Client: The target is an HPr family phosphocarrier protein from Lentisphaerota.

Target sequence: MASSKVRVRNPKGIHVRPAGLIVSSIKDYEGKVEVVGREGKRASLQSVLSLLSLGLAEGDEVTVEVDGPDAEKVCEELSELFARHFDFPQQ

Starting nanobody: QVQLVESGGGLVQPGGSLRLSCAASGIIFSEYNVGWYRQAPGKQRELVARSAVFGITLYADSVKGRFTISRDNDKSTVYLQMNSLKPEDTAVYYCNIEGVNDYGEVEDESWGQGTQVTVSS

Consultant: All structures and binding outcomes here are computed predictions, with no measurements behind them.

Client: Numbering each chain sequentially, is Tyr103Trp in the nanobody a gain-of-affinity swap?

Consultant: No, predicted affinity is about the same. Tyr103, in the binder's CDR3 loop, only grazes target Val16, and tryptophan does likewise. The larger ring offers more surface to bury but finds no new partner in this candidate. The starting sequence remains the working design.

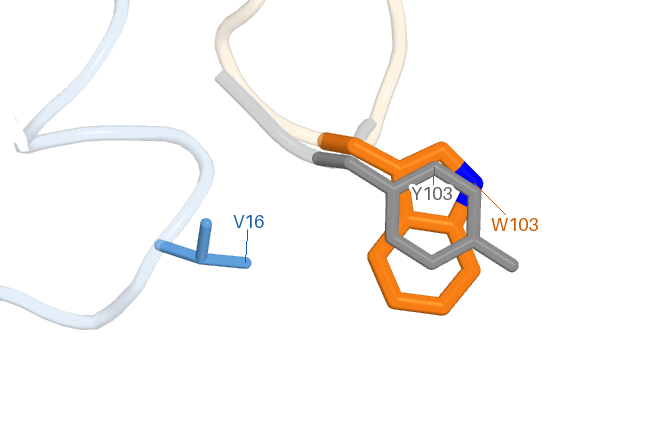
Tyr103Trp beside target Val16, with the old side chain in gray, the new one in orange and the target in blue. Dashes in these pictures mark polar contacts in a single prediction; the text counts only contacts that most of the models share.

Client: Does Tyr103Phe do anything to binding at all?

Consultant: Not really, it's predicted to be neutral. Removing the hydroxyl leaves the ring with the same glancing contact on target Val16, which suggests the hydroxyl contributes little. Tyrosine stays.

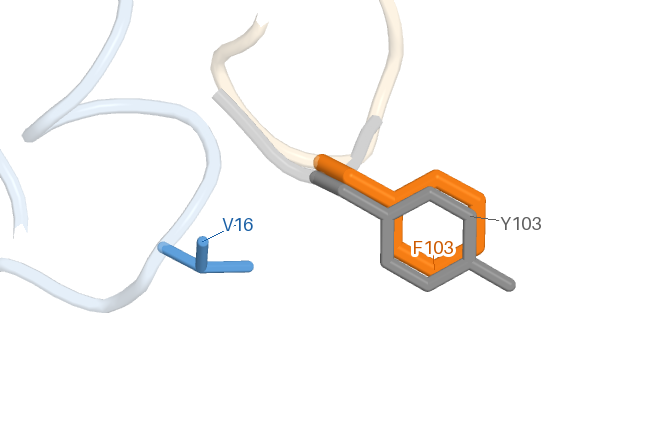
Tyr103Phe beside target Val16.

Client: Relative to the working design, is a candidate with Ala52Pro and Gly104Pro a tighter or a looser binder?

Consultant: Far looser, by prediction. Ala52 in CDR2 rests against target Ser25, while Gly104 in CDR3 brushes target Val16, Gly20 and Val48. With both prolines, the binder cannot be placed reliably on the target. Proline restricts the backbone and removes its amide hydrogen, so either swap could distort its loop. Neither is kept.

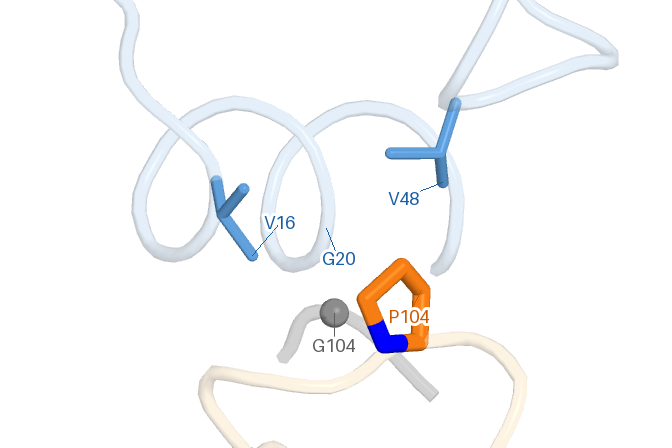
Gly104Pro with target Val16, Gly20 and Val48.

Client: Assume Tyr103Leu is introduced. Is binding predicted to drop?

Consultant: No, it's predicted to stay roughly level. Leucine skims target Val16 just as tyrosine does. With so little contact, the position seems indifferent to whether its side chain is aromatic or aliphatic. The working design is unchanged.

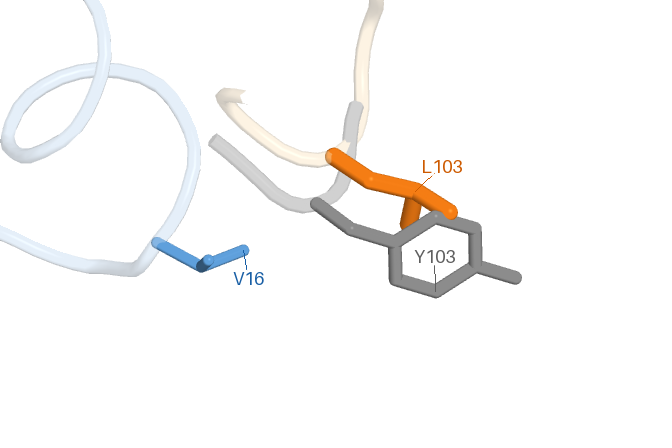
Tyr103Leu beside target Val16.

Client: Suppose I say Ile56Leu would impair recognition of the target. True?

Consultant: Not true; recognition is predicted to improve. Ile56 in CDR2 lies against Glu77, Leu78 and Leu81 on a target helix. Leucine keeps Glu77 and Leu78 but trades Leu81 for target Ile26. Binder Arg50 also gains a hydrogen bond to the backbone of target Ser25 and stops leaning on target Lys27. Leucine is similarly hydrophobic but branches farther from the backbone, which may fit better between these helical residues. This becomes the working design.

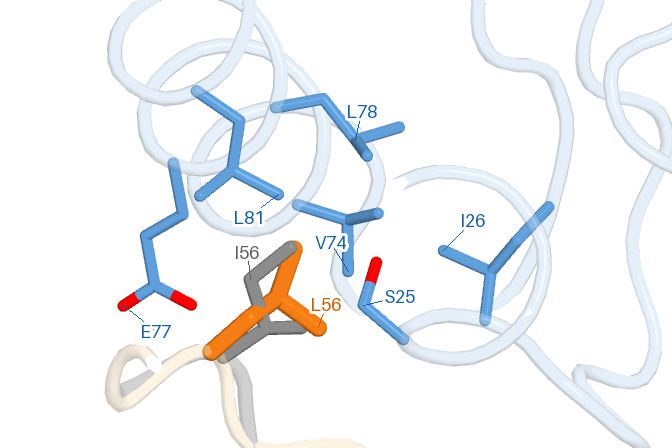
Ile56Leu among target Ser25, Ile26, Val74, Glu77, Leu78 and Leu81.

Client: Is Leu58Phe a gain-of-affinity swap?

Consultant: No, it sharply reduces predicted affinity. Leu58 in CDR2 nestles against target Ile26, Tyr29 and Val74, and phenylalanine loses Val74. Binder Tyr37 also loses its hydrogen bond and packing with target Asp28, which forms a salt bridge with binder Arg50, and binder Leu56 parts from Ile26. The ring is probably too bulky to fit without shifting its neighbours. Leu58 stays.

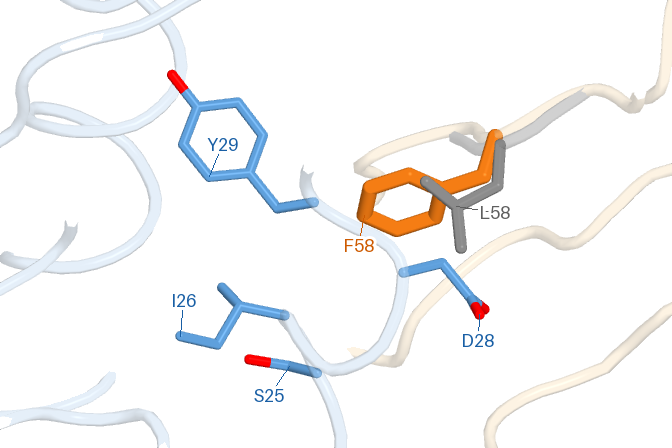
Leu58Phe near target Ser25, Ile26, Asp28 and Tyr29, with the old binder laid onto the new pose.

Client: Does Leu58Glu have any effect on binding?

Consultant: Yes, it greatly weakens predicted binding. Leucine covers target Ile26, Tyr29 and Val74, whereas the glutamate candidate has no dependable bound arrangement. Burying a carboxylate against that largely nonpolar patch would likely cost it its water with little in return. The swap is dropped.

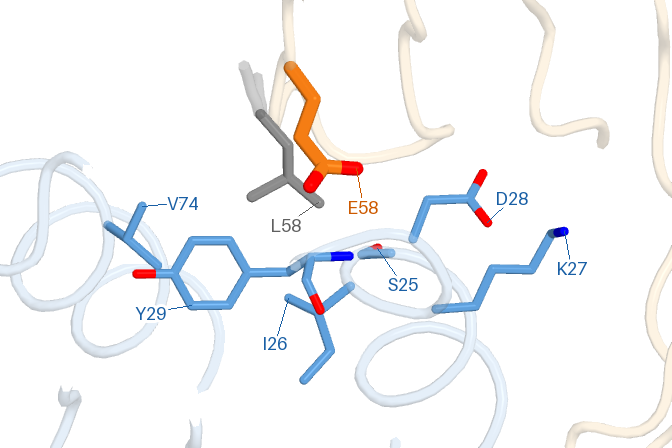
Leu58Glu with target residues including Ile26, Asp28, Tyr29 and Val74.

Client: Is a candidate with Asn33His and Tyr103Trp tighter or looser than the working design?

Consultant: Tighter, as modelled. In CDR1, His33 preserves asparagine's hydrogen bond to target Ser24 and adds packing against Ser24 and Ser25. Where Tyr103 only grazes target Val16, Trp103 now settles onto a hydrophobic patch of target Val16, Val48, Leu49 and Leu52. Binder Val106 gains contact with target Lys27, though binder Glu109 loses its salt bridge there, and binder Tyr37 and Val100 lose packing on target Asp28 and Leu21, respectively.

The added burial plausibly outweighs those losses. Tyr103Trp alone is neutral in the starting sequence and Asn33His has no separate test, so neither gets sole credit. Both join Leu56 in the working design.

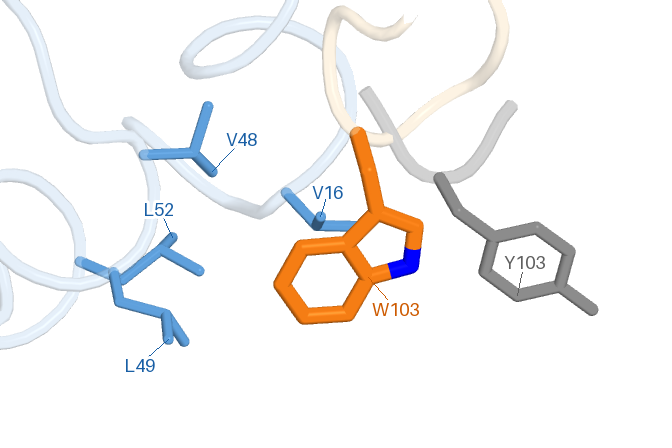
Tyr103Trp with target Val16, Val48, Leu49 and Leu52.

Client: If Leu58Ser is introduced, is binding predicted to drop?

Consultant: Yes, it's predicted to drop steeply. Leu58 sits against target Ile26 and Tyr29 in the working design, and with serine no convincing complex emerges. A short, polar side chain probably leaves that patch uncovered. Leucine is retained.

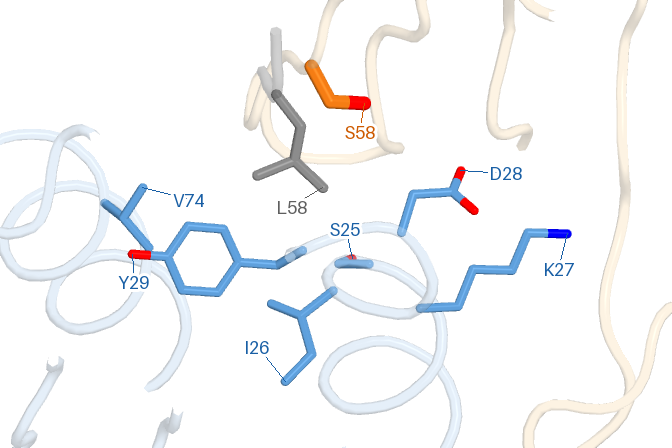
Leu58Ser with target residues including Ile26, Tyr29 and Val74.

Client: Leu56Gln would impair recognition of the target. True?

Consultant: True, predicted recognition suffers badly. Leu56 contacts target Ile26, Glu77 and Leu78, while the glutamine candidate's placement is too uncertain to read contacts from. Glutamine is near leucine in size, so the likelier problem is a polar amide between hydrophobic side chains. Leu56 stays.

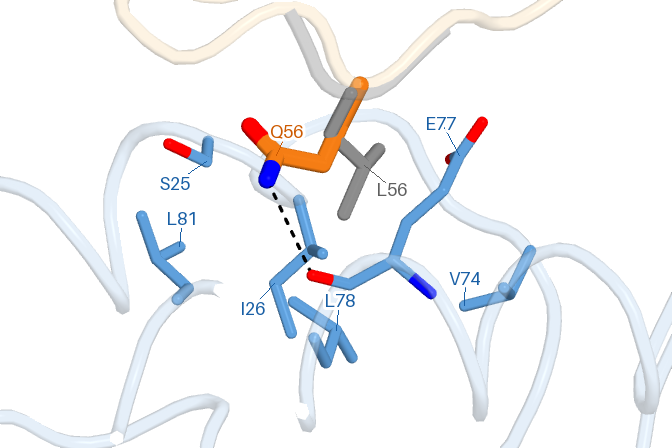
Leu56Gln with target residues including Ile26, Glu77 and Leu78.

Client: Do Leu58Tyr and Asp102Tyr together give a gain in affinity?

Consultant: No, computed affinity falls a long way. Tyr58 meets target Asp28 instead of leucine's partners, Ile26 and Tyr29. CDR3 position 102 touches target Arg17 with either residue. Binder Leu56 loses Ile26, binder Thr57 loses its hydrogen bonds to target Lys73, and binder Arg50 gains a salt bridge with Asp28 but presses against the like-charged target Lys27. The disruption resembles that of Leu58Phe, which hints at crowding by the ring at 58, although the swaps aren't separated. Both are discarded.

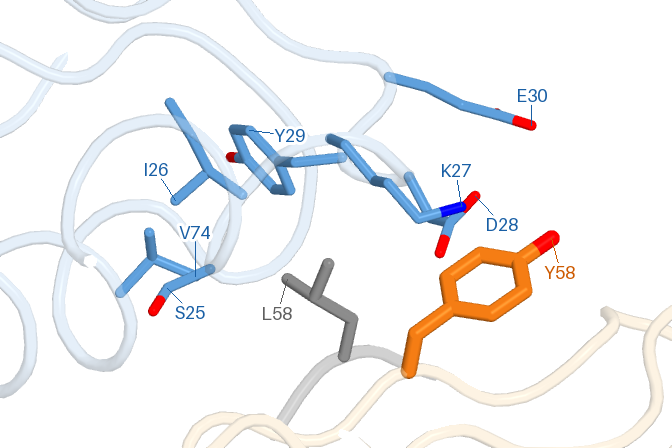
Leu58Tyr with target residues including Ile26, Lys27, Asp28 and Tyr29.

Client: Does Thr57Ser do anything to binding?

Consultant: Yes, it's predicted to weaken it. Thr57 in CDR2 hydrogen-bonds through its backbone to target Lys73 and Glu77, and through its side chain to Lys73. Serine retains only the backbone bond to Glu77. Both residues have a hydroxyl, so threonine's methyl group may help hold this segment in position for Lys73. Threonine is kept.

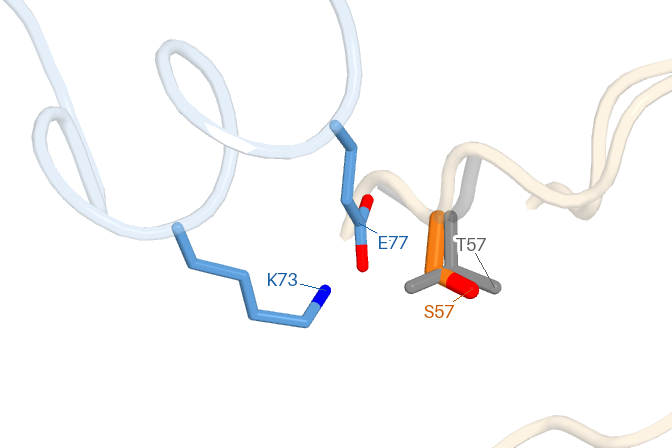
Thr57Ser with target Lys73 and Glu77.

Client: Compared with the working design, does the Leu56Glu candidate bind more tightly or more loosely?

Consultant: Much more loosely, in the prediction. Leucine's fit against target Ile26, Glu77 and Leu78 gives way to a complex with no well-defined geometry. As with glutamine, polarity seems unwelcome here, and repulsion from Glu77 may add to the cost. The working design stands.

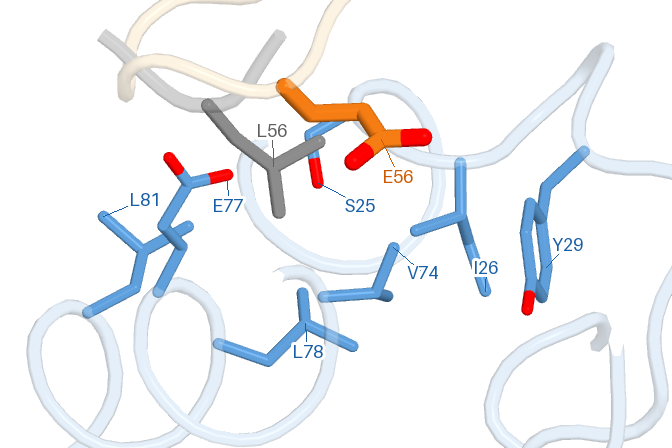
Leu56Glu with target residues including Ile26, Tyr29, Glu77 and Leu78.

Client: Assume Phe54Thr is introduced. Is binding expected to drop?

Consultant: No, it's expected to rise. Phe54 in CDR2 lies across target Leu21, Leu81, Arg84 and Phe86. Threonine gives up packing on the last two, but hydrogen-bonds to target Ser25 through its side chain and to Arg84 through its backbone. Binder Leu56 also gains contact with Ser25. The smaller residue may let the loop sit closer, offering a methyl group to the leucines and a hydroxyl to the serine. Thr54 enters the working design.

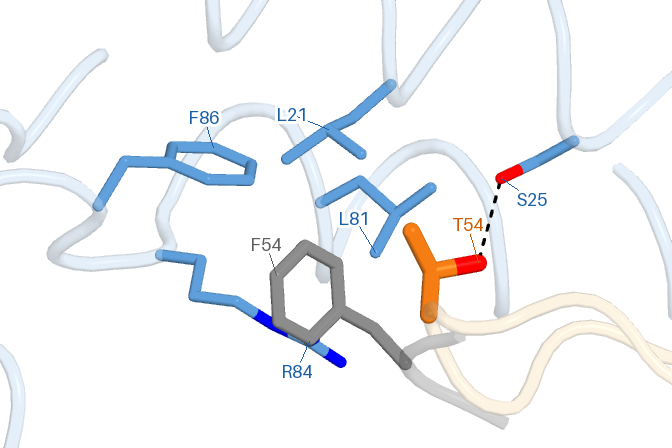
Phe54Thr among target Leu21, Ser25, Leu81, Arg84 and Phe86.

Client: Is it true that Thr54Tyr would impair recognition?

Consultant: True, modelled recognition is impaired. Tyrosine recovers phenylalanine's contacts with target Leu21, Leu81, Arg84 and Phe86, but forfeits the hydrogen bonds to target Ser25 and Arg84. Binder Leu56 also loses Ser25, and binder Asp61 loses target Pro69. Broader aromatic contact apparently doesn't make up for threonine's fit, so Thr54 remains.

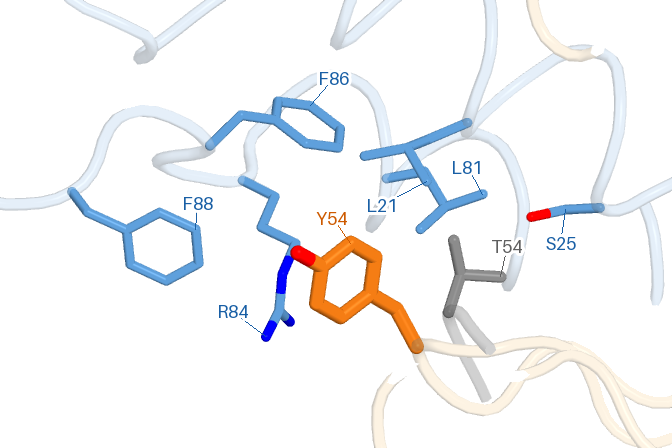
Thr54Tyr among target Leu21, Ser25, Leu81, Arg84, Phe86 and Phe88.

Client: Is Phe29Leu with Asp108Tyr a gain-of-affinity combination?

Consultant: No, predicted affinity is essentially unchanged. Binder positions 29 in CDR1 and 108 in CDR3 make no lasting contact with the target before or after, which is consistent with a neutral result. Neither swap is carried forward.

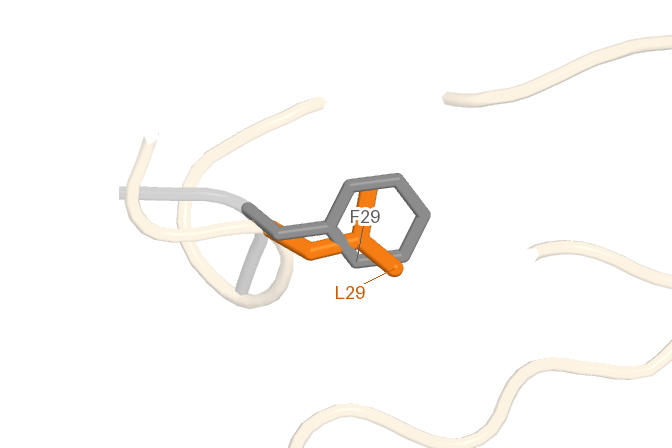
Phe29Leu, with no target residue close enough to be drawn.

Client: Does Thr54Glu change binding at all?

Consultant: Yes, it weakens predicted binding. Glutamate keeps the packing on target Leu21 and Leu81 and the backbone hydrogen bond to target Arg84. It even adds a salt bridge with Arg84, while binder Val100 gains contact with target Ser24. But the hydrogen bond to target Ser25 disappears. That loss, plus a charge beside the leucines, probably outweighs the salt bridge. Threonine stays.

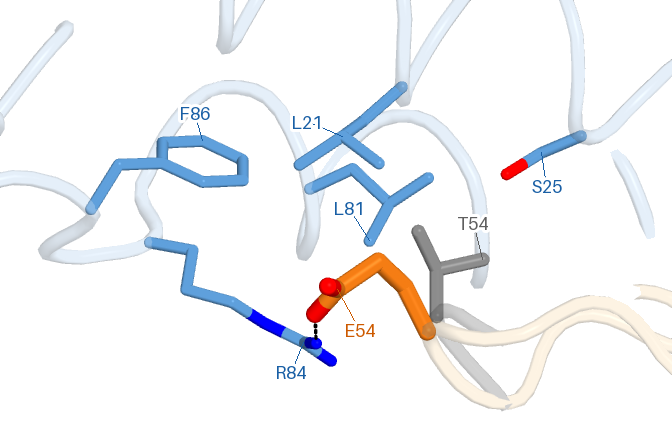
Thr54Glu among target Leu21, Ser25, Leu81, Arg84 and Phe86.

Client: Which design is best overall?

Consultant: The one carrying Asn33His, Phe54Thr, Ile56Leu and Tyr103Trp. It is predicted to bind far better than the starting nanobody, and its interface is modelled with confidence.

Final sequence: QVQLVESGGGLVQPGGSLRLSCAASGIIFSEYHVGWYRQAPGKQRELVARSAVTGLTLYADSVKGRFTISRDNDKSTVYLQMNSLKPEDTAVYYCNIEGVNDWGEVEDESWGQGTQVTVSS

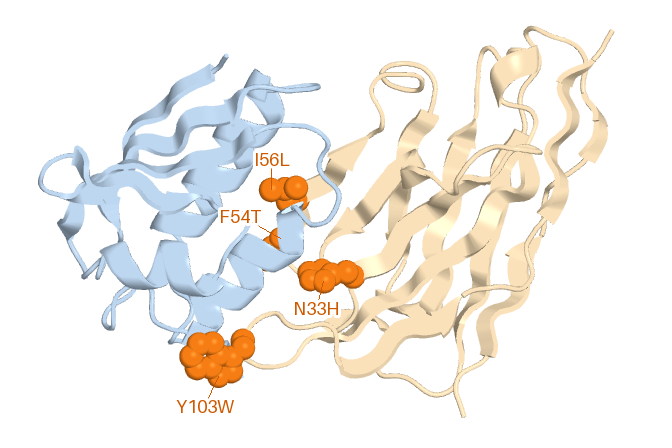
The whole final complex, with the target in pale blue, the binder in pale orange and the side chains that differ from the start as orange spheres.

Client: What does this target want from a binder?

Consultant: The predictions favor a closely fitted CDR2. Leucine suits position 56, against target Ser25, Ile26, Glu77 and Leu78, and position 58, against target Ile26 and Tyr29. Threonine suits 54, where it combines nonpolar packing with a hydrogen bond to target Ser25, and 57, where it bonds to target Lys73 and Glu77.

Around that core, they favor His33 and Trp103 as a pair, the first on target Ser24 and the second on the hydrophobic target residues Val16, Val48 and Leu52. Polar contacts complete the interface, though no swap tests them directly: binder Tyr37 with target Asp28, binder Arg50 with the backbone of target Ser24 and Ser25, and salt bridges from binder Lys64 and Glu98 to target Asp70 and Lys27, respectively.

In the binder, the predictions argue against polar or charged side chains at 56 and 58, aromatic rings at 58, a ring or glutamate in place of Thr54, serine at 57, and prolines at 52 and 104 together. Within CDR2, they favor modestly sized side chains that cover the nonpolar patches while preserving the neighbouring hydrogen bonds.